# Variants of an antibody Fv against a MerR-type helix-turn-helix protein

The starting design is an antibody Fv modelled across helices and adjoining loops of an HTH merR-type domain-containing protein from Actinomycetes. All structures and binding outcomes here are computed, with no experimental measurements behind them.

Target sequence: MTTLETAPAEQVHEGDFITPGVAAQHSLTPGQVAAMFNVNPKTVARWASSGVLSSIRTPGGHRRFREADVVALLNRRS

Starting design: VH: QVQLQQSGPRLVRPSQTLSLTCAISGDSVSNKKRFWSWIRQSPSRGLEWLGRTIYLLGPNNDYAVSVKSRITVNPDTSRNQFTLQLNSVTPEDTALYYCARGLVPSKDGLSVIFDYWGQGTLVTVSS VL: QSALTQPASVSGSPGQSITISCTGTSSVIGDDNYVNWYQQHPDKAPKVLLYEFSKRPSGVSSRFSGSKSGNTASLTISGLQAEDQADYHCSSRTDSYPLVFGGGTKLTVL

Computed backbone of the complex, before any changes:
Amino acid sequence: MTTLETAPAEQVHEGDFITPGVAAQHSLTPGQVAAMFNVNPKTVARWASSGVLSSIRTPGGHRRFREADVVALLNRRS
Amino acid sequence: QVQLQQSGPRLVRPSQTLSLTCAISGDSVSNKKRFWSWIRQSPSRGLEWLGRTIYLLGPNNDYAVSVKSRITVNPDTSRNQFTLQLNSVTPEDTALYYCARGLVPSKDGLSVIFDYWGQGTLVTVSS
Amino acid sequence: QSALTQPASVSGSPGQSITISCTGTSSVIGDDNYVNWYQQHPDKAPKVLLYEFSKRPSGVSSRFSGSKSGNTASLTISGLQAEDQADYHCSSRTDSYPLVFGGGTKLTVL
């Protein structure tokens, strides 16, 4: 059950510029984040949309979350 | 192939600490996509999830409300294992204890599944 | 008290189909909470049988199928075989617990 990122790229707009280092830091899927917090995936989607958690998109358009941001949020909510 | 091997004492006295170890082969306790978990089973309560650790820039733990005041789960990256400590045990903690590897099978994730389990350790808290 | 209710036992003869139910409230089995099923033979650890109501992991026979109707998840075993004799557990999550299990169902193959 590994992450699959095979779809053609959806360009990230210039304000969300992705480098290899930024891509490596954003490895968490919405499902993993939802499970870590025991919340509905809709809540994670709201966090992404409202800026509570920054996200990037893979070439297939799927969201990924930065590990450090998730850890910071976990520490605030526990 | 992933294997989870449990070890630890099978008899613990009331008020003492139950300590178990789960050694991992074929995966890493520092794999951030894993929920390294402890689950116990007794005739009266069935299967109960106790808690888990995820290694995400260090340990990040979550525990069942019913044991939260007494439980610690620790990863050990140098030995590739994780431990359970359950303090102040009573006879109601007598159970078959399992470690298990949890993962989120879909990218949109609504559940954690446990695909590999240890062999189980029957722990008796003597009355 | 378990948040998920299963019958304590069910039985069937070889070749028959049987169904095991798992019922909860809408907050435990609803649109956003998935049910998983585990098979447990005597003296063995549980093994994931189905996840997200009906998905089969690699290596699980197509004789095992799952469904949901309202707040009840169902596991169906078709073509019952002696090796299917085991305990079956459903699981879900709640707001307070990322994992809860049903009480388990003992399947006897006659």

Binder residues are marked HC (heavy chain) or LC (light chain), and unmarked residues belong to the target. Numbering is sequential along each chain.

In CDR-H2, HC Leu56 and HC Leu57 rest on the helix bearing Glu67 and Val71. HC Phe35, HC Arg52 and HC Ile54 gather around Met36, while CDR-H3 meets Gly31, Gln32 and Pro41. The light chain holds the Asn38 loop, and LC Asp32 forms a salt bridge with Lys42.

## Round 1: LC R93G

The LC R93G variant's affinity is estimated to be lower than that of the starting design, which remains the template, the best design so far. In CDR-L3, LC Arg93 hydrogen-bonds to Asn38, which glycine hardly reaches. Hydrogen bonds from LC Asp32 to Asn40 and from the LC Asp95 backbone to Asn38 also disappear, suggesting that arginine steadies the wider hold on this loop.

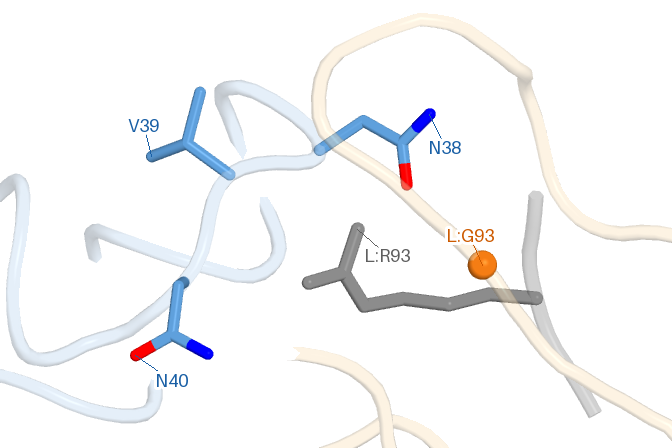
LC R93G, with the old residue gray, the new one orange, and target Asn38, Val39 and Asn40 blue. Only one of the repeated predictions is pictured each time, with dashes for its possible hydrogen bonds; a bond that most other predictions lack is treated as absent in the text.

## Round 2: HC L110F

The predicted verdict on HC L110F is that it strongly stabilizes binding. Leucine at this CDR-H3 position touches Pro41, whereas phenylalanine also reaches Gly31 and Ala34. These small residues leave room for a broad ring to lie near the target backbone, which probably explains the gain. The variant becomes the template.

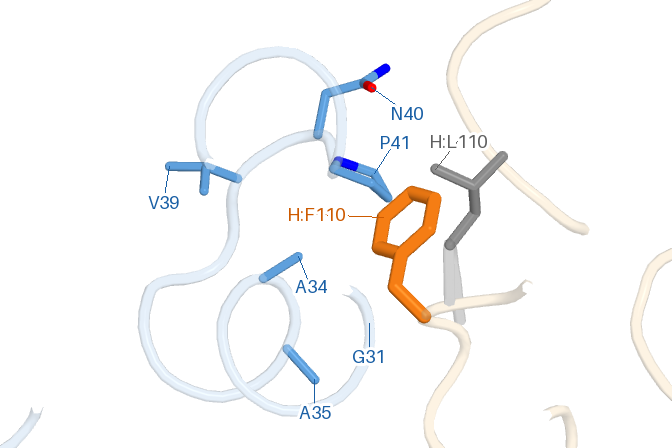
HC L110F among target Gly31, Ala34, Ala35, Val39, Asn40 and Pro41.

## Round 3: HC K32S

Against the template, HC K32S is predicted to make the Fv a better binder. In CDR-H1, lysine forms a salt bridge with Glu67 and a hydrogen bond to Ser27; serine instead hydrogen-bonds to Glu67. Leu28 also exchanges contact with HC Leu56 for contact with HC Lys33. A short polar side chain may cost less to immobilize than a flexible lysine, though the contacts alone do not settle this. The change is carried forward.

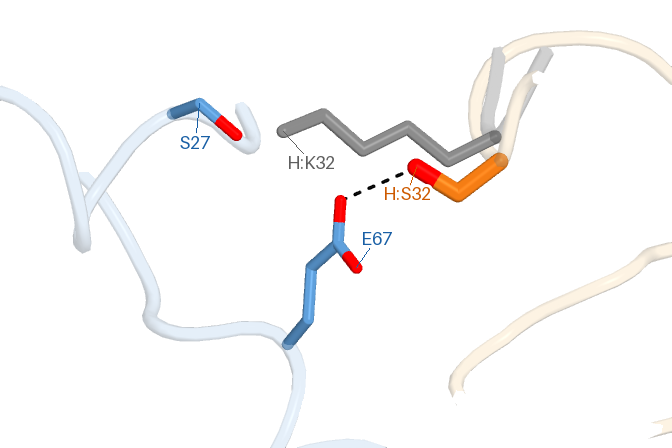
HC K32S beside target Ser27 and Glu67.

## Round 4: HC K107D

The HC K107D change is not expected to alter affinity appreciably. In the current template, this CDR-H3 lysine has no persistent target contact. Aspartate meets Thr29, forms a salt bridge with Arg64 and makes a backbone hydrogen bond with Gly31, while HC Val104 and HC Phe110 gain packing. However, HC Lys33 leaves Leu28 and LC Arg93 loses its bond to the Asn38 backbone. Gains and losses may cancel, and the template stands.

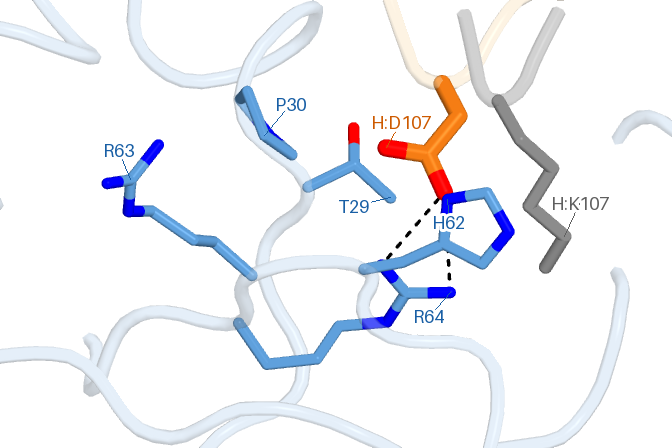
HC K107D near target Thr29, Pro30 and Arg64, with the old binder superposed on the new pose.

## Round 5: HC F110Y

The HC F110Y variant's affinity is estimated to be close to the template's. Tyrosine keeps the ring's contacts and adds Ala35, Val39 and Asn40. Elsewhere, HC Lys33 bonds to the Ser27 backbone and HC Leu57 leaves Val71. The shared ring seems to supply the useful packing, with no net benefit from the hydroxyl. Phenylalanine stays.

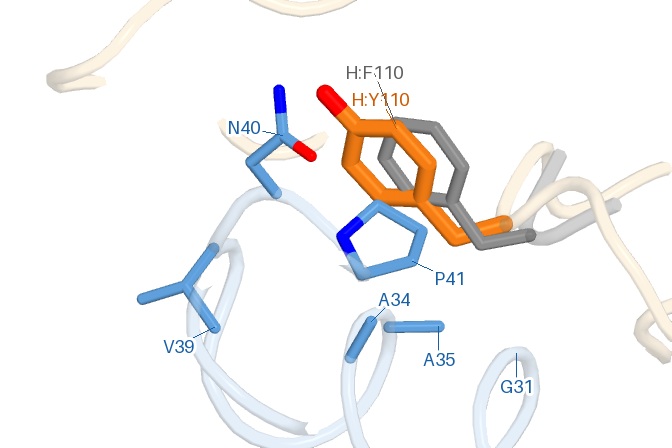
HC F110Y among target Gly31, Ala34, Ala35, Val39, Asn40 and Pro41.

## Round 6: HC K33L, HC F110W and LC D95S

For HC K33L, HC F110W and LC D95S together, the computed verdict is neutral for binding. HC Lys33 lies against Ser27, Leu28 and Gln32, while leucine only grazes Leu28 and Gln32. Tryptophan extends the ring's contacts to Val39 and Asn40. LC Ser95 keeps the bond to Asn38, as befits an interaction made through the binder's backbone. Opposing effects could be hidden here, and none of the changes is kept.

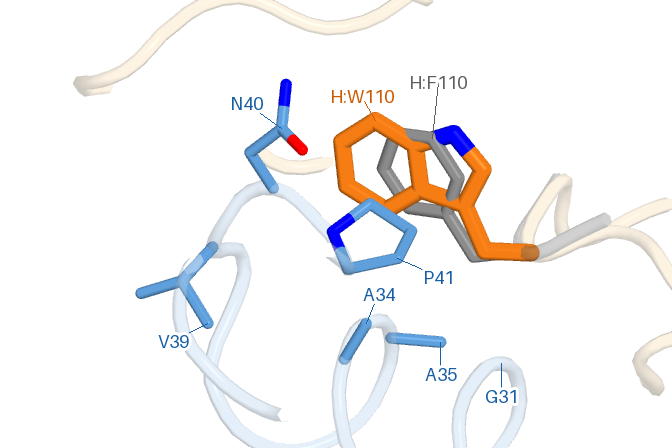
HC F110W among target Gly31, Ala34, Ala35, Val39, Asn40 and Pro41.

## Round 7: HC K107D, HC G109S and LC Y97T

Combining HC K107D, HC G109S and LC Y97T is predicted to give a better binder than the template. HC Asp107 again meets Thr29 and pairs with Arg64. Before and after, HC position 109 only skims Gly31, as LC position 97 does Asn38.

Elsewhere, HC Arg52 gains a hydrogen bond to the Ala35 backbone, LC Asp32 packs against Lys42 and LC Arg93 reaches Val39. HC Phe110 leaves Ala34, and LC Asp95 loses its bond to Asn38. Since HC K107D alone is neutral, the gain may come from its companions or from the combination. All three enter the template.

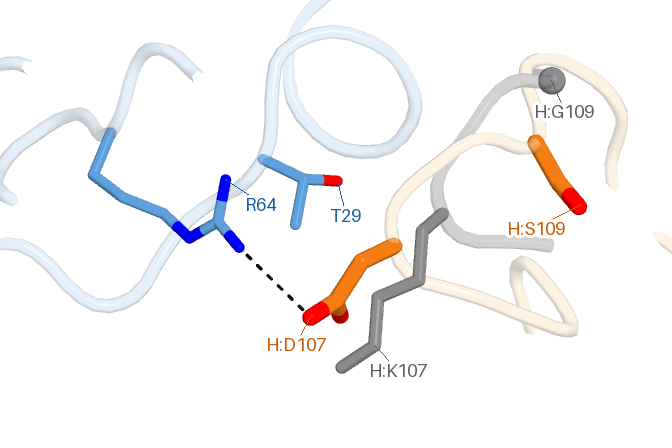
HC K107D and HC G109S with target Thr29 and Arg64.

## Round 8: HC L56D, HC D107A and HC S109T

Together, HC L56D, HC D107A and HC S109T decrease the modelled affinity. HC Leu56 nestles among Met36, Glu67, Val70 and Val71, whereas aspartate merely brushes Val71. HC Ala107 gives up the Arg64 salt bridge, and HC Thr109 stays marginal to Gly31. HC Leu57 also leaves Ala68, and LC Arg93 leaves Val39. A carboxylate facing a greasy patch beside a glutamate is a plausible cause, but is not tested alone. The template is retained.

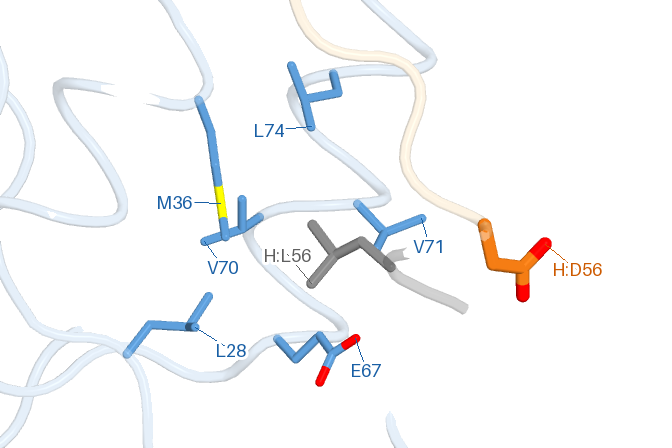
HC L56D facing target Leu28, Met36, Glu67, Val70, Val71 and Leu74.

## Round 9: HC L56F

The HC L56F variant's affinity is estimated to fall below the template's. Phenylalanine keeps leucine's partners and adds Leu28 and Leu74. HC Lys33 and HC Asp107 gain contacts too, although HC Leu57 loses Ala68. The contacts do not readily explain the decline; the rigid ring may fit against this helix less comfortably than a branched side chain. Leucine stays.

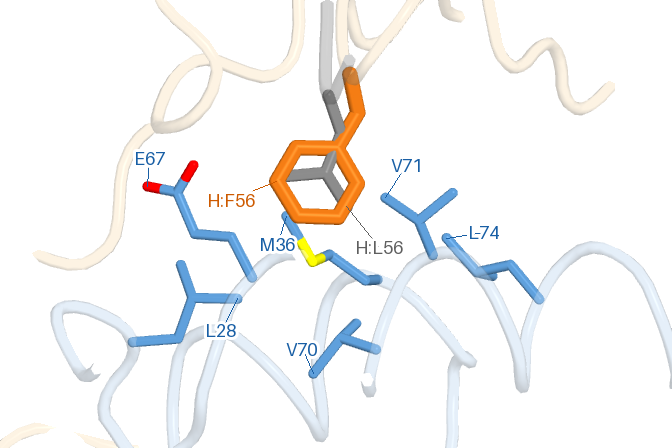
HC L56F facing target Leu28, Met36, Glu67, Val70, Val71 and Leu74.

## Round 10: HC D107L

The prediction for HC D107L is a neutral effect on binding. Leucine makes only glancing contact with Thr29 and Arg64, the salt bridge is gone, and LC Asp32 loses its packing against Lys42. The Arg64 pairing thus appears to contribute little, perhaps because stripping water from the charges offsets their attraction. The change is not adopted.

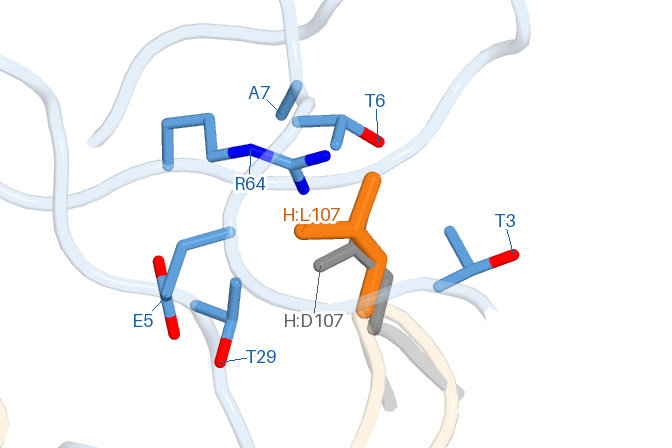
HC D107L with target Thr3, Glu5, Thr6, Ala7, Thr29 and Arg64.

## Round 11: HC F35Y, HC R52Q and HC I54L

Against the template, HC F35Y, HC R52Q and HC I54L are predicted to leave a far poorer binder. HC Tyr35 keeps Ala35 but trades phenylalanine's Met36 contact for a hydrogen bond to the Gln32 backbone. HC Gln52 loses arginine's bonds to the backbone of Ala35 and Met36, while HC Leu54 still touches Met36. HC Lys33 also leaves Leu28, and HC Leu56 leaves Val70. Disruption around Met36 is the likely cause, though no single change can be blamed. The template stands.

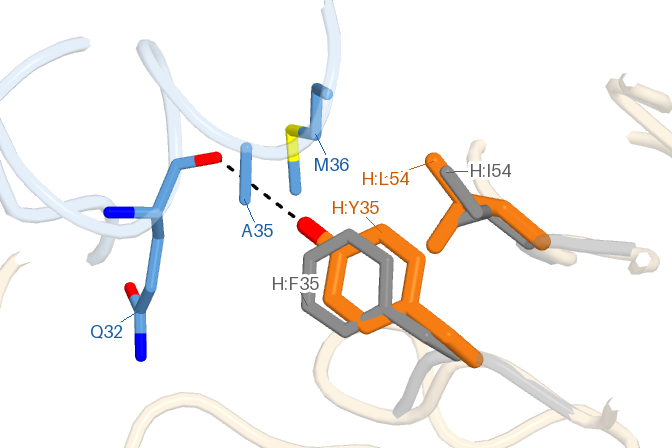
HC F35Y and HC I54L around target Gln32, Ala35 and Met36.

## Round 12: HC F110Y

Within the updated template, HC F110Y leaves the predicted affinity essentially unaltered. Tyrosine retains Gly31 and Pro41 and this time adds Pro30. As in round 5, the hydroxyl seems tolerated without being useful, and phenylalanine remains.

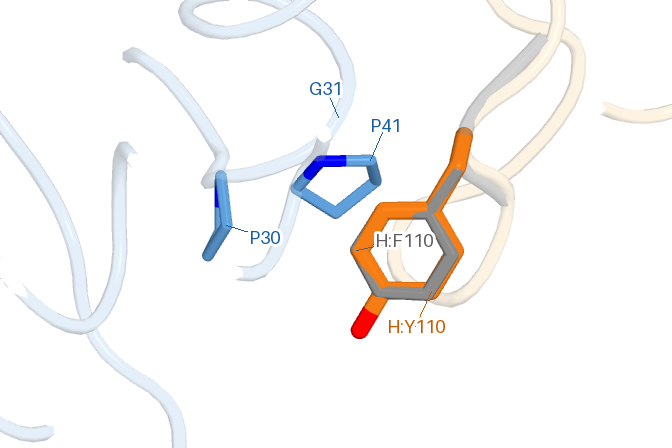
HC F110Y beside target Pro30, Gly31 and Pro41.

## Round 13: HC D107N

The HC D107N variant's estimated affinity is near the template's. Asparagine preserves aspartate's shape and its Thr29 contact but lacks the charge to form a salt bridge with Arg64. This closer comparison again suggests that the bridge is dispensable. The template is unchanged.

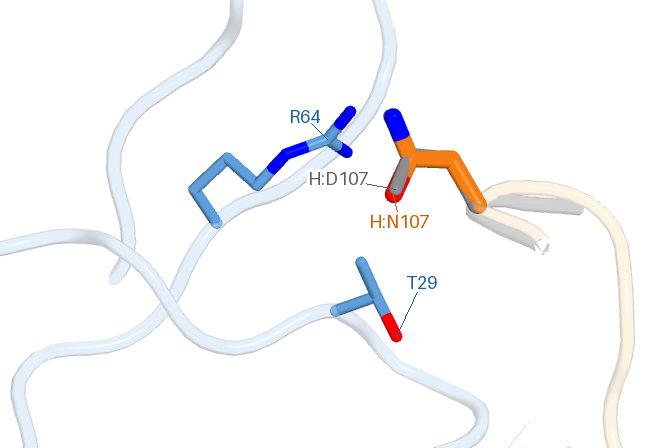
HC D107N beside target Thr29 and Arg64.

## Round 14: HC R52I

The computed verdict on HC R52I is that it destabilizes binding. Arginine donates hydrogen bonds to the backbone of Ala35 and Met36, near the end of a helix, where carbonyl oxygens are often available. The shorter, nonpolar isoleucine cannot do so and makes no lasting contact. HC Lys33 also loses Leu28, and LC Arg93 loses Val39. This supports a role for arginine's removal in round 11, and arginine is retained.

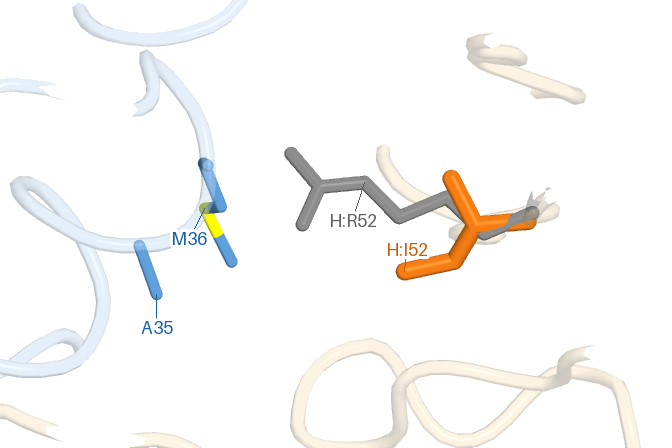
HC R52I beside target Ala35 and Met36.

## Round 15: HC S32D

HC S32D is predicted to leave the Fv about as good a binder as the template. Serine's hydrogen bond to Glu67 gives way to a close approach of like charges. HC Lys33 gains a bond to Ser27 and HC Leu57 reaches Glu67, while HC Leu56 loses Val70. Those gains, or screening by solvent, may offset the repulsion. Serine stays.

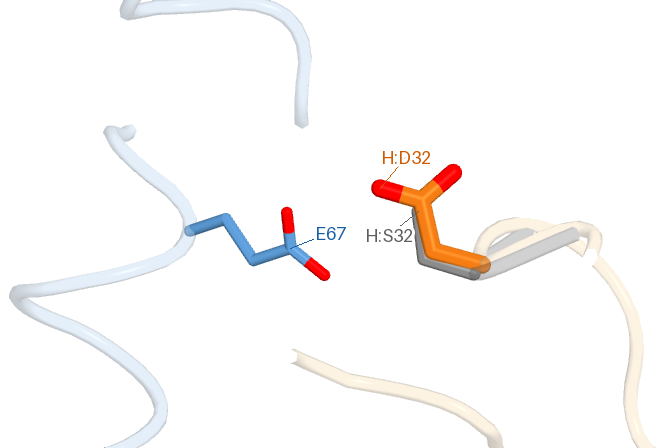
HC S32D next to target Glu67.

## Round 16: LC T97L

The LC T97L change has no clear effect on modelled affinity. Threonine and leucine both scarcely reach Asn38, although LC Asp95 regains its backbone bond to that residue. This peripheral CDR-L3 position seems to accept polar or nonpolar side chains, and the template stands.

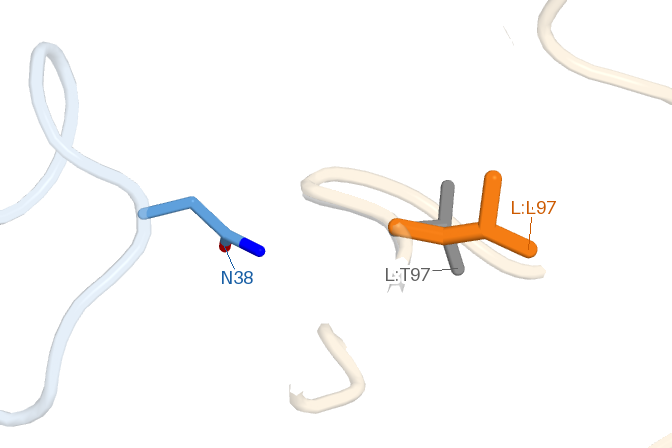
LC T97L near target Asn38.

## Round 17: HC V112I

The HC V112I variant's affinity is estimated to be similar to the template's. Valine in CDR-H3 only grazes Ala35, and the slightly longer isoleucine settles against it. The added surface is probably too small to matter, and valine is kept.

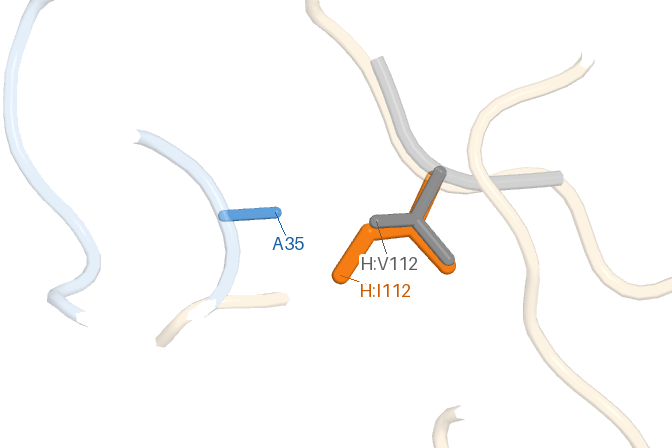
HC V112I next to target Ala35.

## Final design: HC K32S, K107D, G109S and L110F with LC Y97T

The best design overall is the round 7 variant. It is predicted to bind far better than the starting design, and its interface is modelled with confidence.

Final design: VH: QVQLQQSGPRLVRPSQTLSLTCAISGDSVSNSKRFWSWIRQSPSRGLEWLGRTIYLLGPNNDYAVSVKSRITVNPDTSRNQFTLQLNSVTPEDTALYYCARGLVPSDDSFSVIFDYWGQGTLVTVSS VL: QSALTQPASVSGSPGQSITISCTGTSSVIGDDNYVNWYQQHPDKAPKVLLYEFSKRPSGVSSRFSGSKSGNTASLTISGLQAEDQADYHCSSRTDSTPLVFGGGTKLTVL

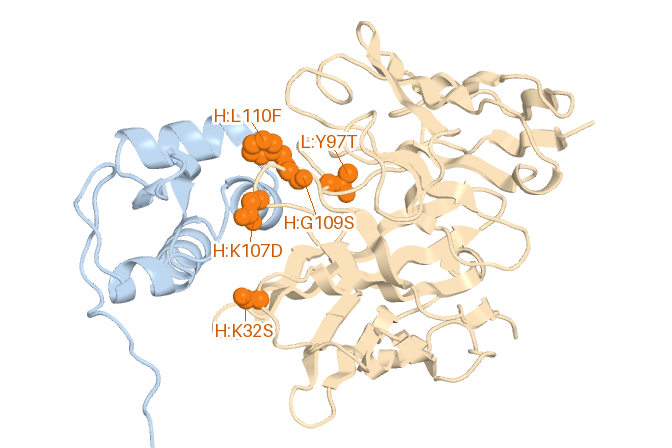
The whole final complex, with the target pale blue, the binder pale orange and side chains that differ from the start as orange spheres.

The predictions favor an aromatic ring at HC position 110 over Gly31 and Pro41, where phenylalanine suffices, and leucine at HC position 56 against Met36, Val70 and Val71. They also favor arginine at HC position 52, bonding to the backbone of Ala35 and Met36, and at LC position 93, holding Asn38. HC Phe35 and HC Ile54 complete the packing around Met36, though neither is tested alone. At HC position 32, a short side chain appears preferable to lysine.

HC position 107 and LC position 97 tolerate varied chemistry, and added contacts or salt bridges do not reliably improve predicted binding. The predictions argue against removing either arginine, enlarging HC Leu56 to phenylalanine and, less certainly, placing an acid in its hydrophobic patch.